Shaping a minibinder against a Pedobacter cyclic nucleotide-binding domain protein

The starting design is a helical minibinder of 93 residues, set against a mostly helical patch of a cyclic nucleotide-binding domain-containing protein from Pedobacter.

Target sequence: MEKERLFNIFSQYHPVSEALKAYMNTVLVKEYGAKGQQLIKAGQIPANCWFMAKGSARVYVNSPPQQITTWYWHADQIIHAHSGFPGQTPTDENIELLEDSTLFSLAYSAIPQLIRLFPAFYQIEAGLKEVQQYNLSEQTTELKEDVCKRFVRLSGRFPSRMNENCKRDIAAYLGVTPDILCPLTT

Starting binder: MEWIKEKIIEAIEEIFEEVIEEEGKDGAKLYVEDMEDFNEEQKKQFIEFALESVIEEFGLDEDIKDEIKEDIKEIINKLDEIIEEFKELLEEE

The predicted pose of the binder on its target:
Amino acid sequence: MEKERLFNIFSQYHPVSEALKAYMNTVLVKEYGAKGQQLIKAGQIPANCWFMAKGSARVYVNSPPQQITTWYWHADQIIHAHSGFPGQTPTDENIELLEDSTLFSLAYSAIPQLIRLFPAFYQIEAGLKEVQQYNLSEQTTELKEDVCKRFVRLSGRFPSRMNENCKRDIAAYLGVTPDILCPLTT
Amino acid sequence: MEWIKEKIIEAIEEIFEEVIEEEGKDGAKLYVEDMEDFNEEQKKQFIEFALESVIEEFGLDEDIKDEIKEDIKEIINKLDEIIEEFKELLEEE
């Protein structure tokens, strides 16, 4: 049943045939990841993407002496490196699980064959890419708005599971101290 | 048990017929050729999808999955036969 939520996401972009579902069942690999586990390390070519059935993750880049959190992934999202995955080049991103998570892994190498077998999967992939580009554009726009507006908009993307660790990471993402966020979350 | 195995085979055949209907003979040929290269685990996963479809369609208990494990090799052999049959069908004319 966990994979059915993935297929429901796909269906937003194109109807998903039983043949496509059956094939996906043979190429998706169920994985269990522990809190703190690295899915992707900077400098590597990101060979996989994941559907997060349960859990959460953060994306960060190294800017010595700091680590800068740039993104969050949550359950019912498809996780991938924003840089390096589409072109299969080394990424500057690290992806770290924030809690024990259940994932379904898809190798990048499977995507061309999926499109070859199922032209409809091209529509699904295109739709997913368009949403990614919109979300990245929203992040850029948010840097020009005051903290209150940015926090409210951002918190709508991260449901009520937000905890103090997430608040600290969100403060880093917004370029502010966590103390600024405390009055906004009470 | 024999009834459930028959329904699994029927579900698999329906998937192949769907590929022919939706993707044409050329698309179905690609699908079948790709499945010929499946390892045993991939074939098991394909059969598990078909079994889940049967369980949902007929309101069966999930315990059926454990019972089918004993027959999985037989069902893989049937899947291989179906793959070959469709391969031959798609090669004709």
């Amino acid at each position: 049943m966990e994979k059915e939520r993935l297929f429901n996401i796909f269906s937003q972009y194109h109807p998903v045939s039983e043949a496509l579902k059956a094939y996906m069942n043979t190429v998706l690999v169920k994985e269990y990841g522990a809190k703190g586990q690295q899915l992707i390390k900077a400098g590597q070519i990101p060979a996989n993407c994941w559907f997060m059935a349960k859990g959460s993750a953060r994306v960060y880049v190294n800017s010595p002496p700091q680590q800068i959190t740039t993104w969050y992934w949550h359950a019912d999202q498809i996780i991938h490196a924003h840089s390096g995955f589409p072109g299969q080049t080394p990424t500057d991103e690290n992806i770290e699980l924030l809690e024990d998570s259940t994932l379904f892994s898809l190798a990048y190498s499977a995507i061309p064959q999926l499109i070859r077998l199922f032209p409809a999967f091209y529509q699904i992939e295109a739709g997913l890419k368009e949403v990614q580009q919109y979300n990245l554009s929203e992040q850029t726009t948010e840097l020009k708005e005051d903290v209150c507006k940015r926090f409210v908009r951002l918190s709508g993307r991260f449901p009520s599971r937000m905890n103090e660790n997430c608040k600290r990471d969100i403060a880093a993402y917004l370029g502010v101290t966590p103390d600024i966020l405390c009055p906004l979350t009470t | 048990m024999e009834w459930i195995k028959e329904k699994i085979i029927e579900a698999i055949e329906e998937i192949f017929e769907e590929v022919i209907e939706e993707e044409g003979k050329d698309g179905a040929k690609l699908y079948v050729e790709d499945m010929e290269d499946f390892n045993e685990e991939q074939k098991k996963q394909f059969i598990e999808f078909a079994l889940e479809s049967v369980i949902e369609e007929f309101g069966l208990d999930e315990d059926i999955k454990d019972e089918i494990k004993e027959d999985i090799k037989e069902i893989i052999n049937k899947l291989d036969e179906i793959i070959e049959e469709f391969k031959e069908l798609l090669e004709e004319e």

The binder's first helix meets target Ser17 to Ala19. Its second reaches target Ala19, Tyr23 and the region from Gln113 to Phe118, while the following loop and third helix cover the target from Lys21 to Thr26. All structures and binding changes here come from computer prediction, not laboratory measurement. Each step alters the parent, the best design so far, which stays in place until a variant beats it.

1. F38L+F49H swaps binder Phe38, in the loop against target Tyr23 and Thr26, and binder Phe49, on helix 3 against target Lys21, Ala22 and Asn25. Predicted affinity decreases sharply, and the binder has no reliable placement. Both swaps shrink a nonpolar surface, which may loosen the fit.

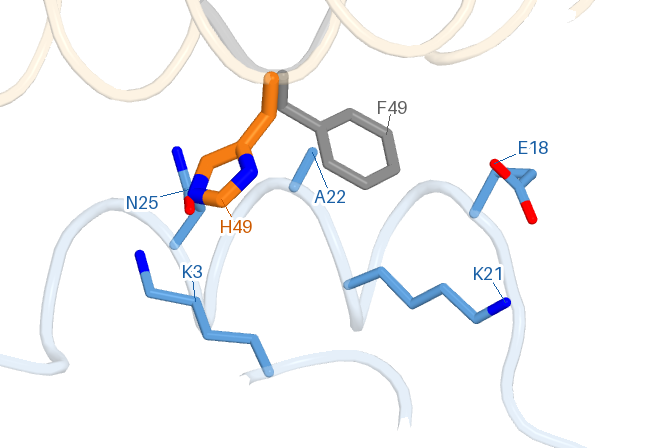
F49H on the parent's pose, with the old side chain gray, the new one orange, and target residues including Lys21, Ala22 and Asn25 blue. In every panel, a dashed line is a polar contact in that particular model; only those that persist from model to model count as bonds in the text.

2. E22R+F38V changes binder Glu22, on helix 1 with no steady partner, and Phe38, which rests on target Tyr23 and Thr26. Computed binding goes far down, leaving the docking uncertain. Valine is probably too short to replace the ring, though the charge reversal may contribute.

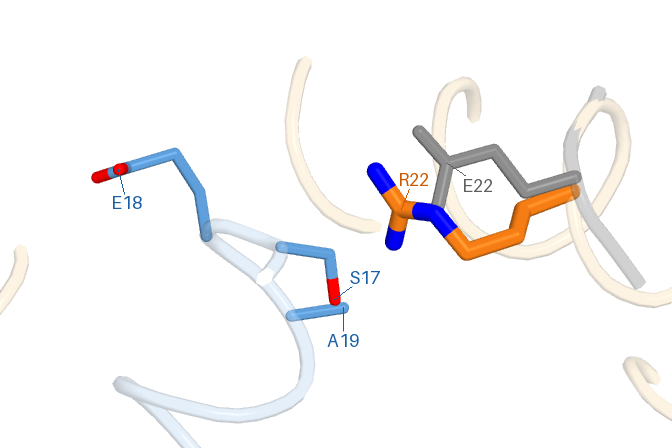
E22R on the parent's pose, near target Ser17, Glu18 and Ala19.

3. E22Y+F49E replaces the same free glutamate and the binder ring covering target Lys21, Ala22 and Asn25. The predicted effect is strongly negative. No dependable arrangement emerges, but a carboxylate seems a poor cover for the target's alanine methyl group.

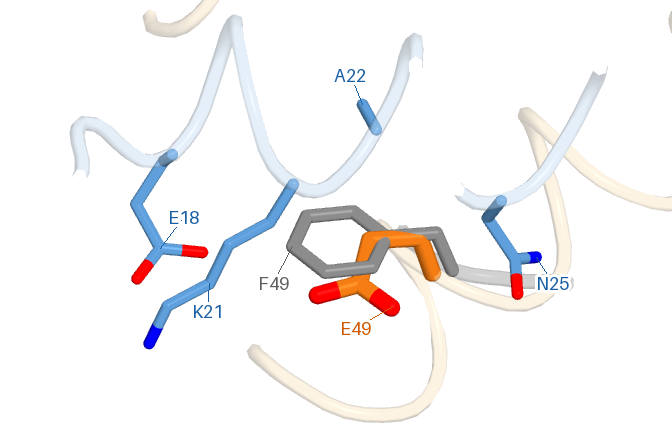
F49E with target Glu18, Lys21, Ala22 and Asn25.

4. E18Y+D34I swaps two binder acids. Glu18, on helix 1, hydrogen-bonds to the backbone of target Glu18 and Ala19; Asp34, on helix 2, bonds to target Tyr23 and Gln113. The variant comes out far behind in the prediction, its position unresolved. Isoleucine's side chain cannot hydrogen-bond and tyrosine mimics a carboxylate poorly, so both polar attachments may be lost.

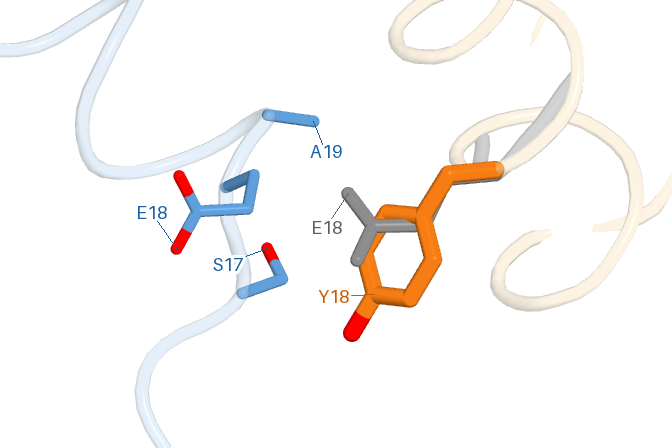
E18Y on the parent's pose, beside target Ser17, Glu18 and Ala19.

5. Y31F+Q42E alters binder Tyr31, on helix 2, which touches target Phe118 and hydrogen-bonds to the backbone of target Ala19, and binder Gln42, on helix 3 against target Thr26. The pair is expected to reduce affinity greatly. Without a trustworthy complex, the missing hydroxyl and the added charge cannot be weighed separately.

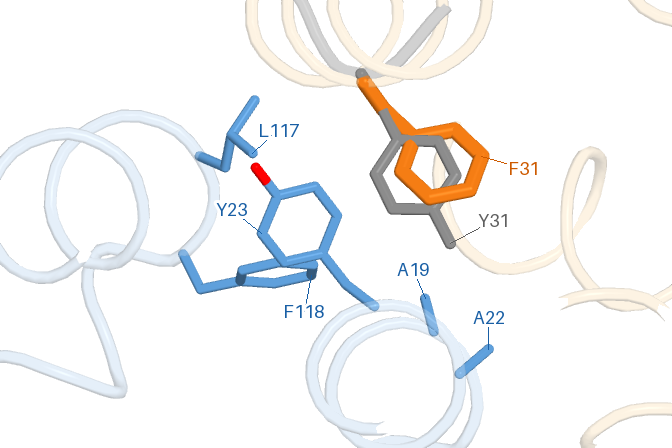
Y31F on the parent's pose, among target Ala19, Tyr23 and Phe118.

6. E18K+F49D changes the binder glutamate that holds the target backbone and the ring over target Ala22. Computed binding drops steeply, with no settled docking. Target Glu18 and Ala19 begin a helix, where exposed backbone NH groups generally welcome an acid, so lysine is a likely mismatch. Aspartate also gives up the ring's broad surface.

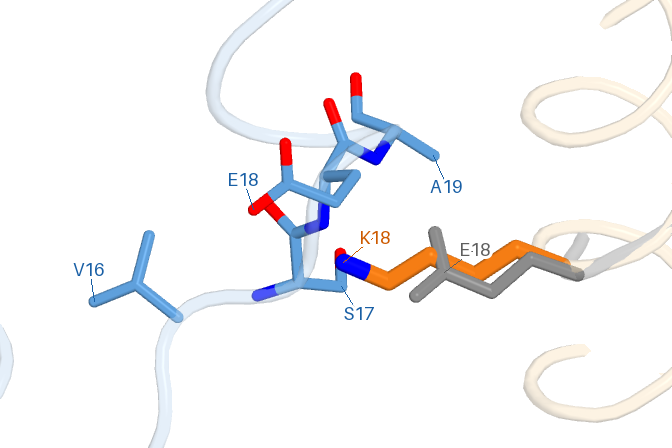
E18K on the parent's pose, near target Val16 to Ala19.

7. Q45G+F46Q swaps neighbours on helix 3. Binder Gln45 touches target Thr26 and bonds through its backbone to target Asn25; binder Phe46 lies on target Ala22 and Thr26. Predicted affinity decreases greatly, and the placement is unclear. Glycine may weaken the helix, while glutamine makes a nonpolar contact polar.

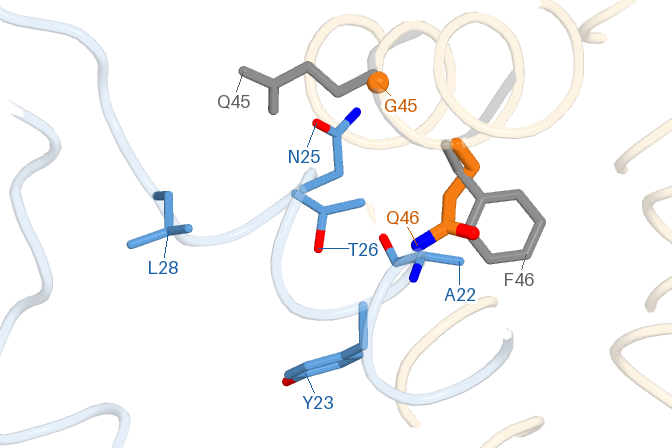
Q45G+F46Q on the parent's pose, with target Ala22, Asn25 and Thr26.

8. F49Y+S53L changes the binder ring over target Lys21, Ala22 and Asn25, and binder Ser53, a turn along, which grazes target Glu18. Predicted affinity increases, and this variant becomes the parent. Tyr49 keeps the ring's contacts and adds a hydrogen bond to target Glu18, whereas Leu53 still only grazes it. The hydroxyl is the likelier cause, though neither swap is tested alone.

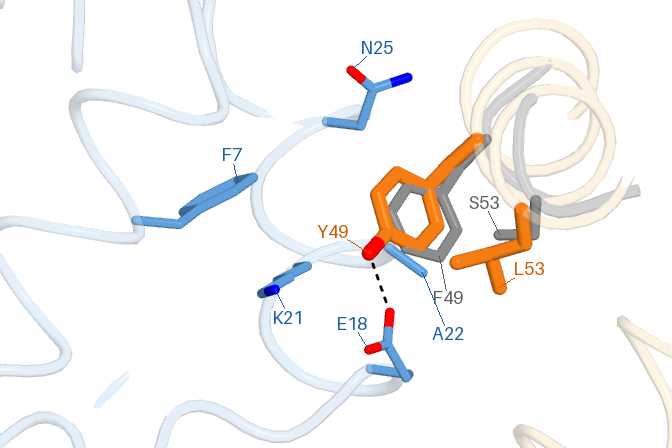
F49Y+S53L with target Glu18, Lys21, Ala22 and Asn25.

9. Q45R+Y49E replaces binder Gln45, beside target Asn25 and Thr26, and the tyrosine bonded to target Glu18. Computed binding goes down heavily. Binder Glu49 loses that bond and its contact with target Asn25, and sits near the like-charged target Glu18. Binder Arg45 gains a bond to the backbone of target Leu28 but approaches target Lys3. Repulsion at either site could outweigh the gains.

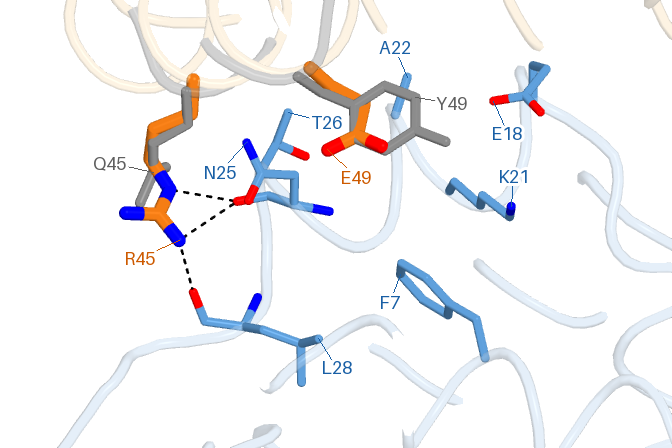
Q45R+Y49E with target Glu18, Lys21, Asn25, Thr26 and Leu28.

10. E18F+L53H swaps binder Glu18, bonded to the target backbone, and Leu53, which brushes target Glu18. The variant falls far behind in the prediction and cannot be placed reliably. Phenylalanine's inability to accept those backbone bonds is a plausible reason.

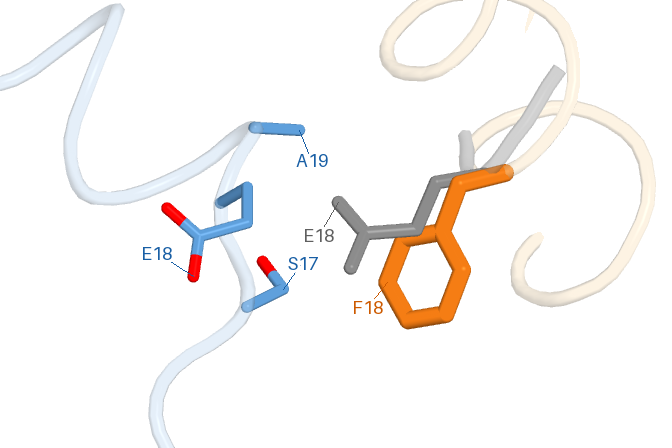
E18F on the parent's pose, facing target Ser17, Glu18 and Ala19.

11. E23V+Y31F changes binder Glu23, on helix 1 skimming target Leu117 to Pro119, and binder Tyr31, which contacts target Ala19, Tyr23 and Phe118. The predicted effect is large and negative. Val23 settles against target Leu117 and Phe118, but Phe31 retains only target Tyr23. Other contacts form, including a bond from binder Glu22 to target Ser17, while binder Ile15 leaves target Ala19 and binder Glu18 loses a backbone bond. This rearrangement along helix 1 may be the cost.

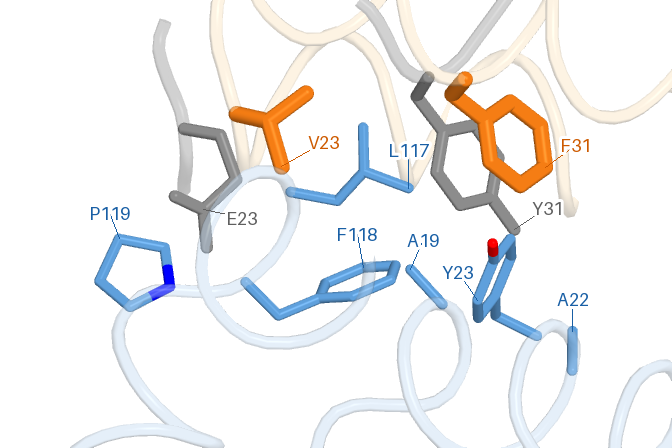
E23V+Y31F with target Ala19, Tyr23, Leu117 and Phe118.

12. Y31E+Y49S replaces both binder tyrosines, bonded to target Ala19 and Glu18 respectively. Predicted affinity decreases steeply, with no clear binding geometry. Removing both rings probably leaves too little surface against the target.

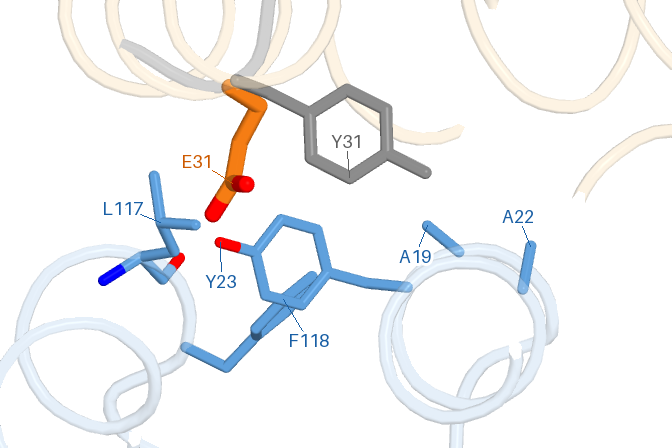
Y31E on the parent's pose, near target Ala19, Tyr23 and Phe118.

13. Y49E+E52D alters binder Tyr49, bonded to target Glu18, and binder Glu52, on helix 3 against target Met1. The swaps are expected to reduce affinity severely. The docking is uncertain, but the acid-to-acid repulsion suggested in step 9 may recur.

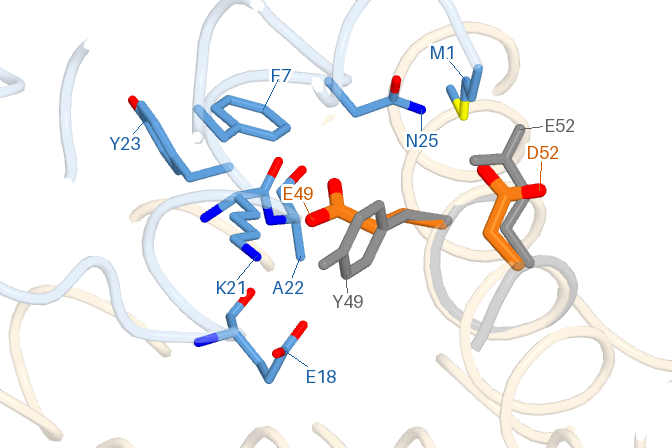
Y49E+E52D on the parent's pose, with target Met1, Glu18 and Lys21.

14. Y31A+F38H swaps two binder rings that touch target Tyr23. Computed binding goes far down, and no arrangement is convincing. Alanine likely leaves a gap, and histidine is a more polar neighbour for the target's ring.

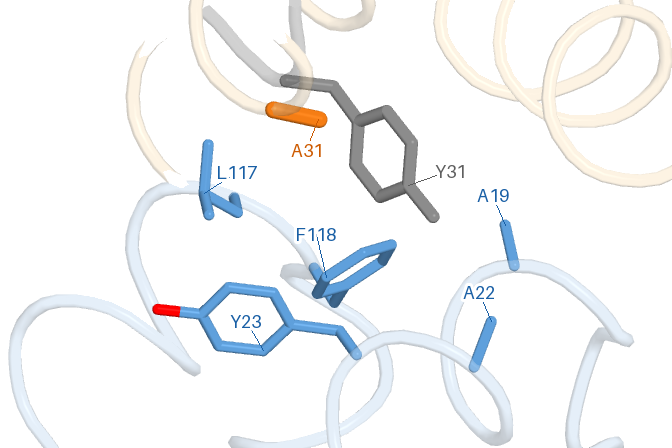
Y31A with target Ala19, Tyr23 and Phe118.

15. E18Q+L30K changes binder Glu18, at the start of the target helix, and binder Leu30, on helix 2 lightly touching target Arg116 and Leu117. The predicted effect is strongly negative, and the binder's position is unsettled. A neutral amide may hold the helix end less well, or lysine may be repelled by target Arg116.

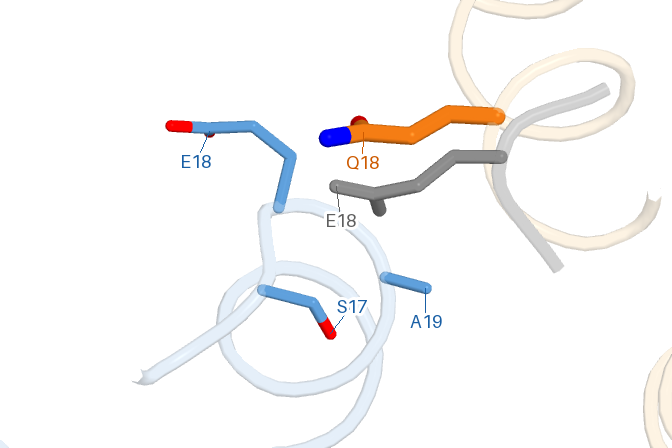
E18Q with target Ser17, Glu18 and Ala19.

16. E22L+Y49L replaces the unengaged binder Glu22 and the tyrosine spanning target Glu18 to Asn25. The variant comes out far behind in the prediction, without a dependable placement. Nonpolar character alone may not suffice at binder position 49, although the other swap clouds that reading.

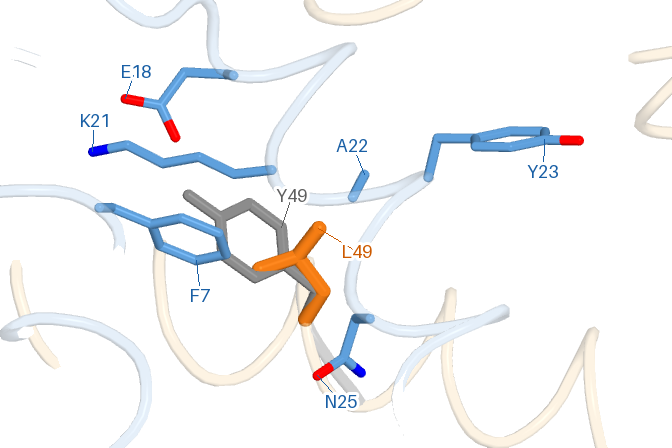
Y49L on the parent's pose, over target Glu18, Lys21, Ala22 and Asn25.

17. Q42K+Q45N swaps the two binder glutamines resting on target Thr26. Computed binding goes up, and both swaps pass into the parent. Lys42 and Asn45 still touch that threonine, and the backbone bond to target Asn25 persists. The contacts do not explain the gain.

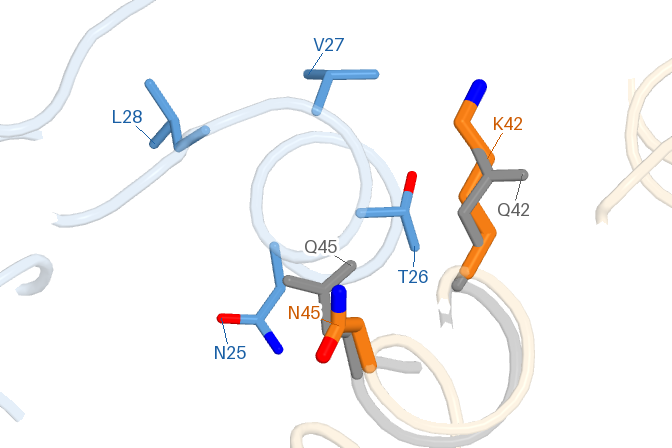
Q42K+Q45N with target Asn25 to Leu28.

18. I15L+Y31F changes binder Ile15, on helix 1 against target Ala19, and binder Tyr31, bonded to that alanine's backbone. Predicted affinity increases, and both swaps are kept. Leu15 now touches target Glu18, Phe31 lies against target Phe118, and binder Glu18 retains its backbone bonds. The hydroxyl is thus dispensable here, and comparison with steps 5 and 11 suggests that the accompanying swap matters.

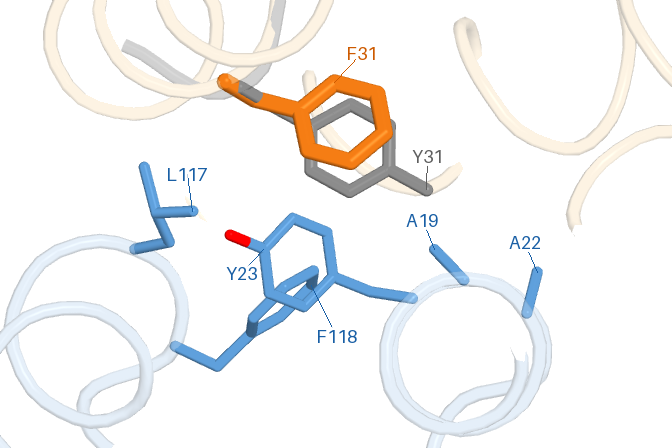
Y31F with target Ala19, Tyr23, Leu117 and Phe118.

The best design overall carries I15L+Y31F+Q42K+Q45N+F49Y+S53L. It comes out far ahead of the start in the prediction, with a confidently modelled interface.

Final binder: MEWIKEKIIEAIEELFEEVIEEEGKDGAKLFVEDMEDFNEEKKKNFIEYALELVIEEFGLDEDIKDEIKEDIKEIINKLDEIIEEFKELLEEE

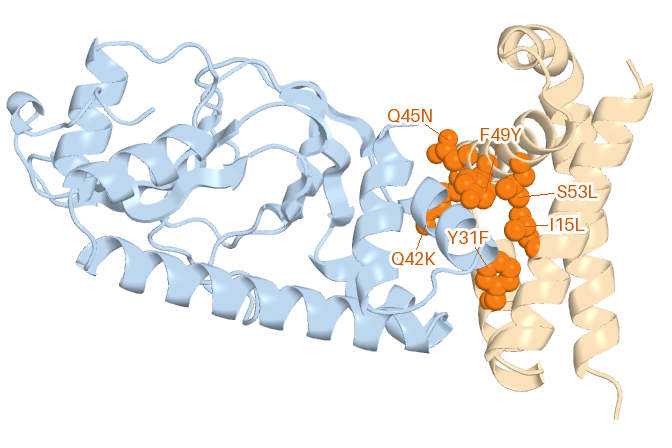
The final complex, with the target pale blue, the binder pale orange and side chains that differ from the start as orange spheres.

Because every swap comes paired, the preferences of single positions remain inferences. The predictions favor keeping two binder acids: Glu18 at the exposed backbone of the target helix, and Asp34 bonded to target Tyr23 and Gln113. They also favor aromatic rings at binder positions 38, 46 and 49, covering the target from Lys21 to Thr26, with tyrosine at 49 reaching target Glu18. Binder position 31 suits a ring against target Phe118, with phenylalanine favored only alongside binder Leu15. Binder Lys42 and Asn45 together suit the edge near target Thr26.

The predictions disfavor replacing either key acid, trading the rings for smaller or charged side chains, and placing like charges together, above all an acid at binder position 49 beside target Glu18.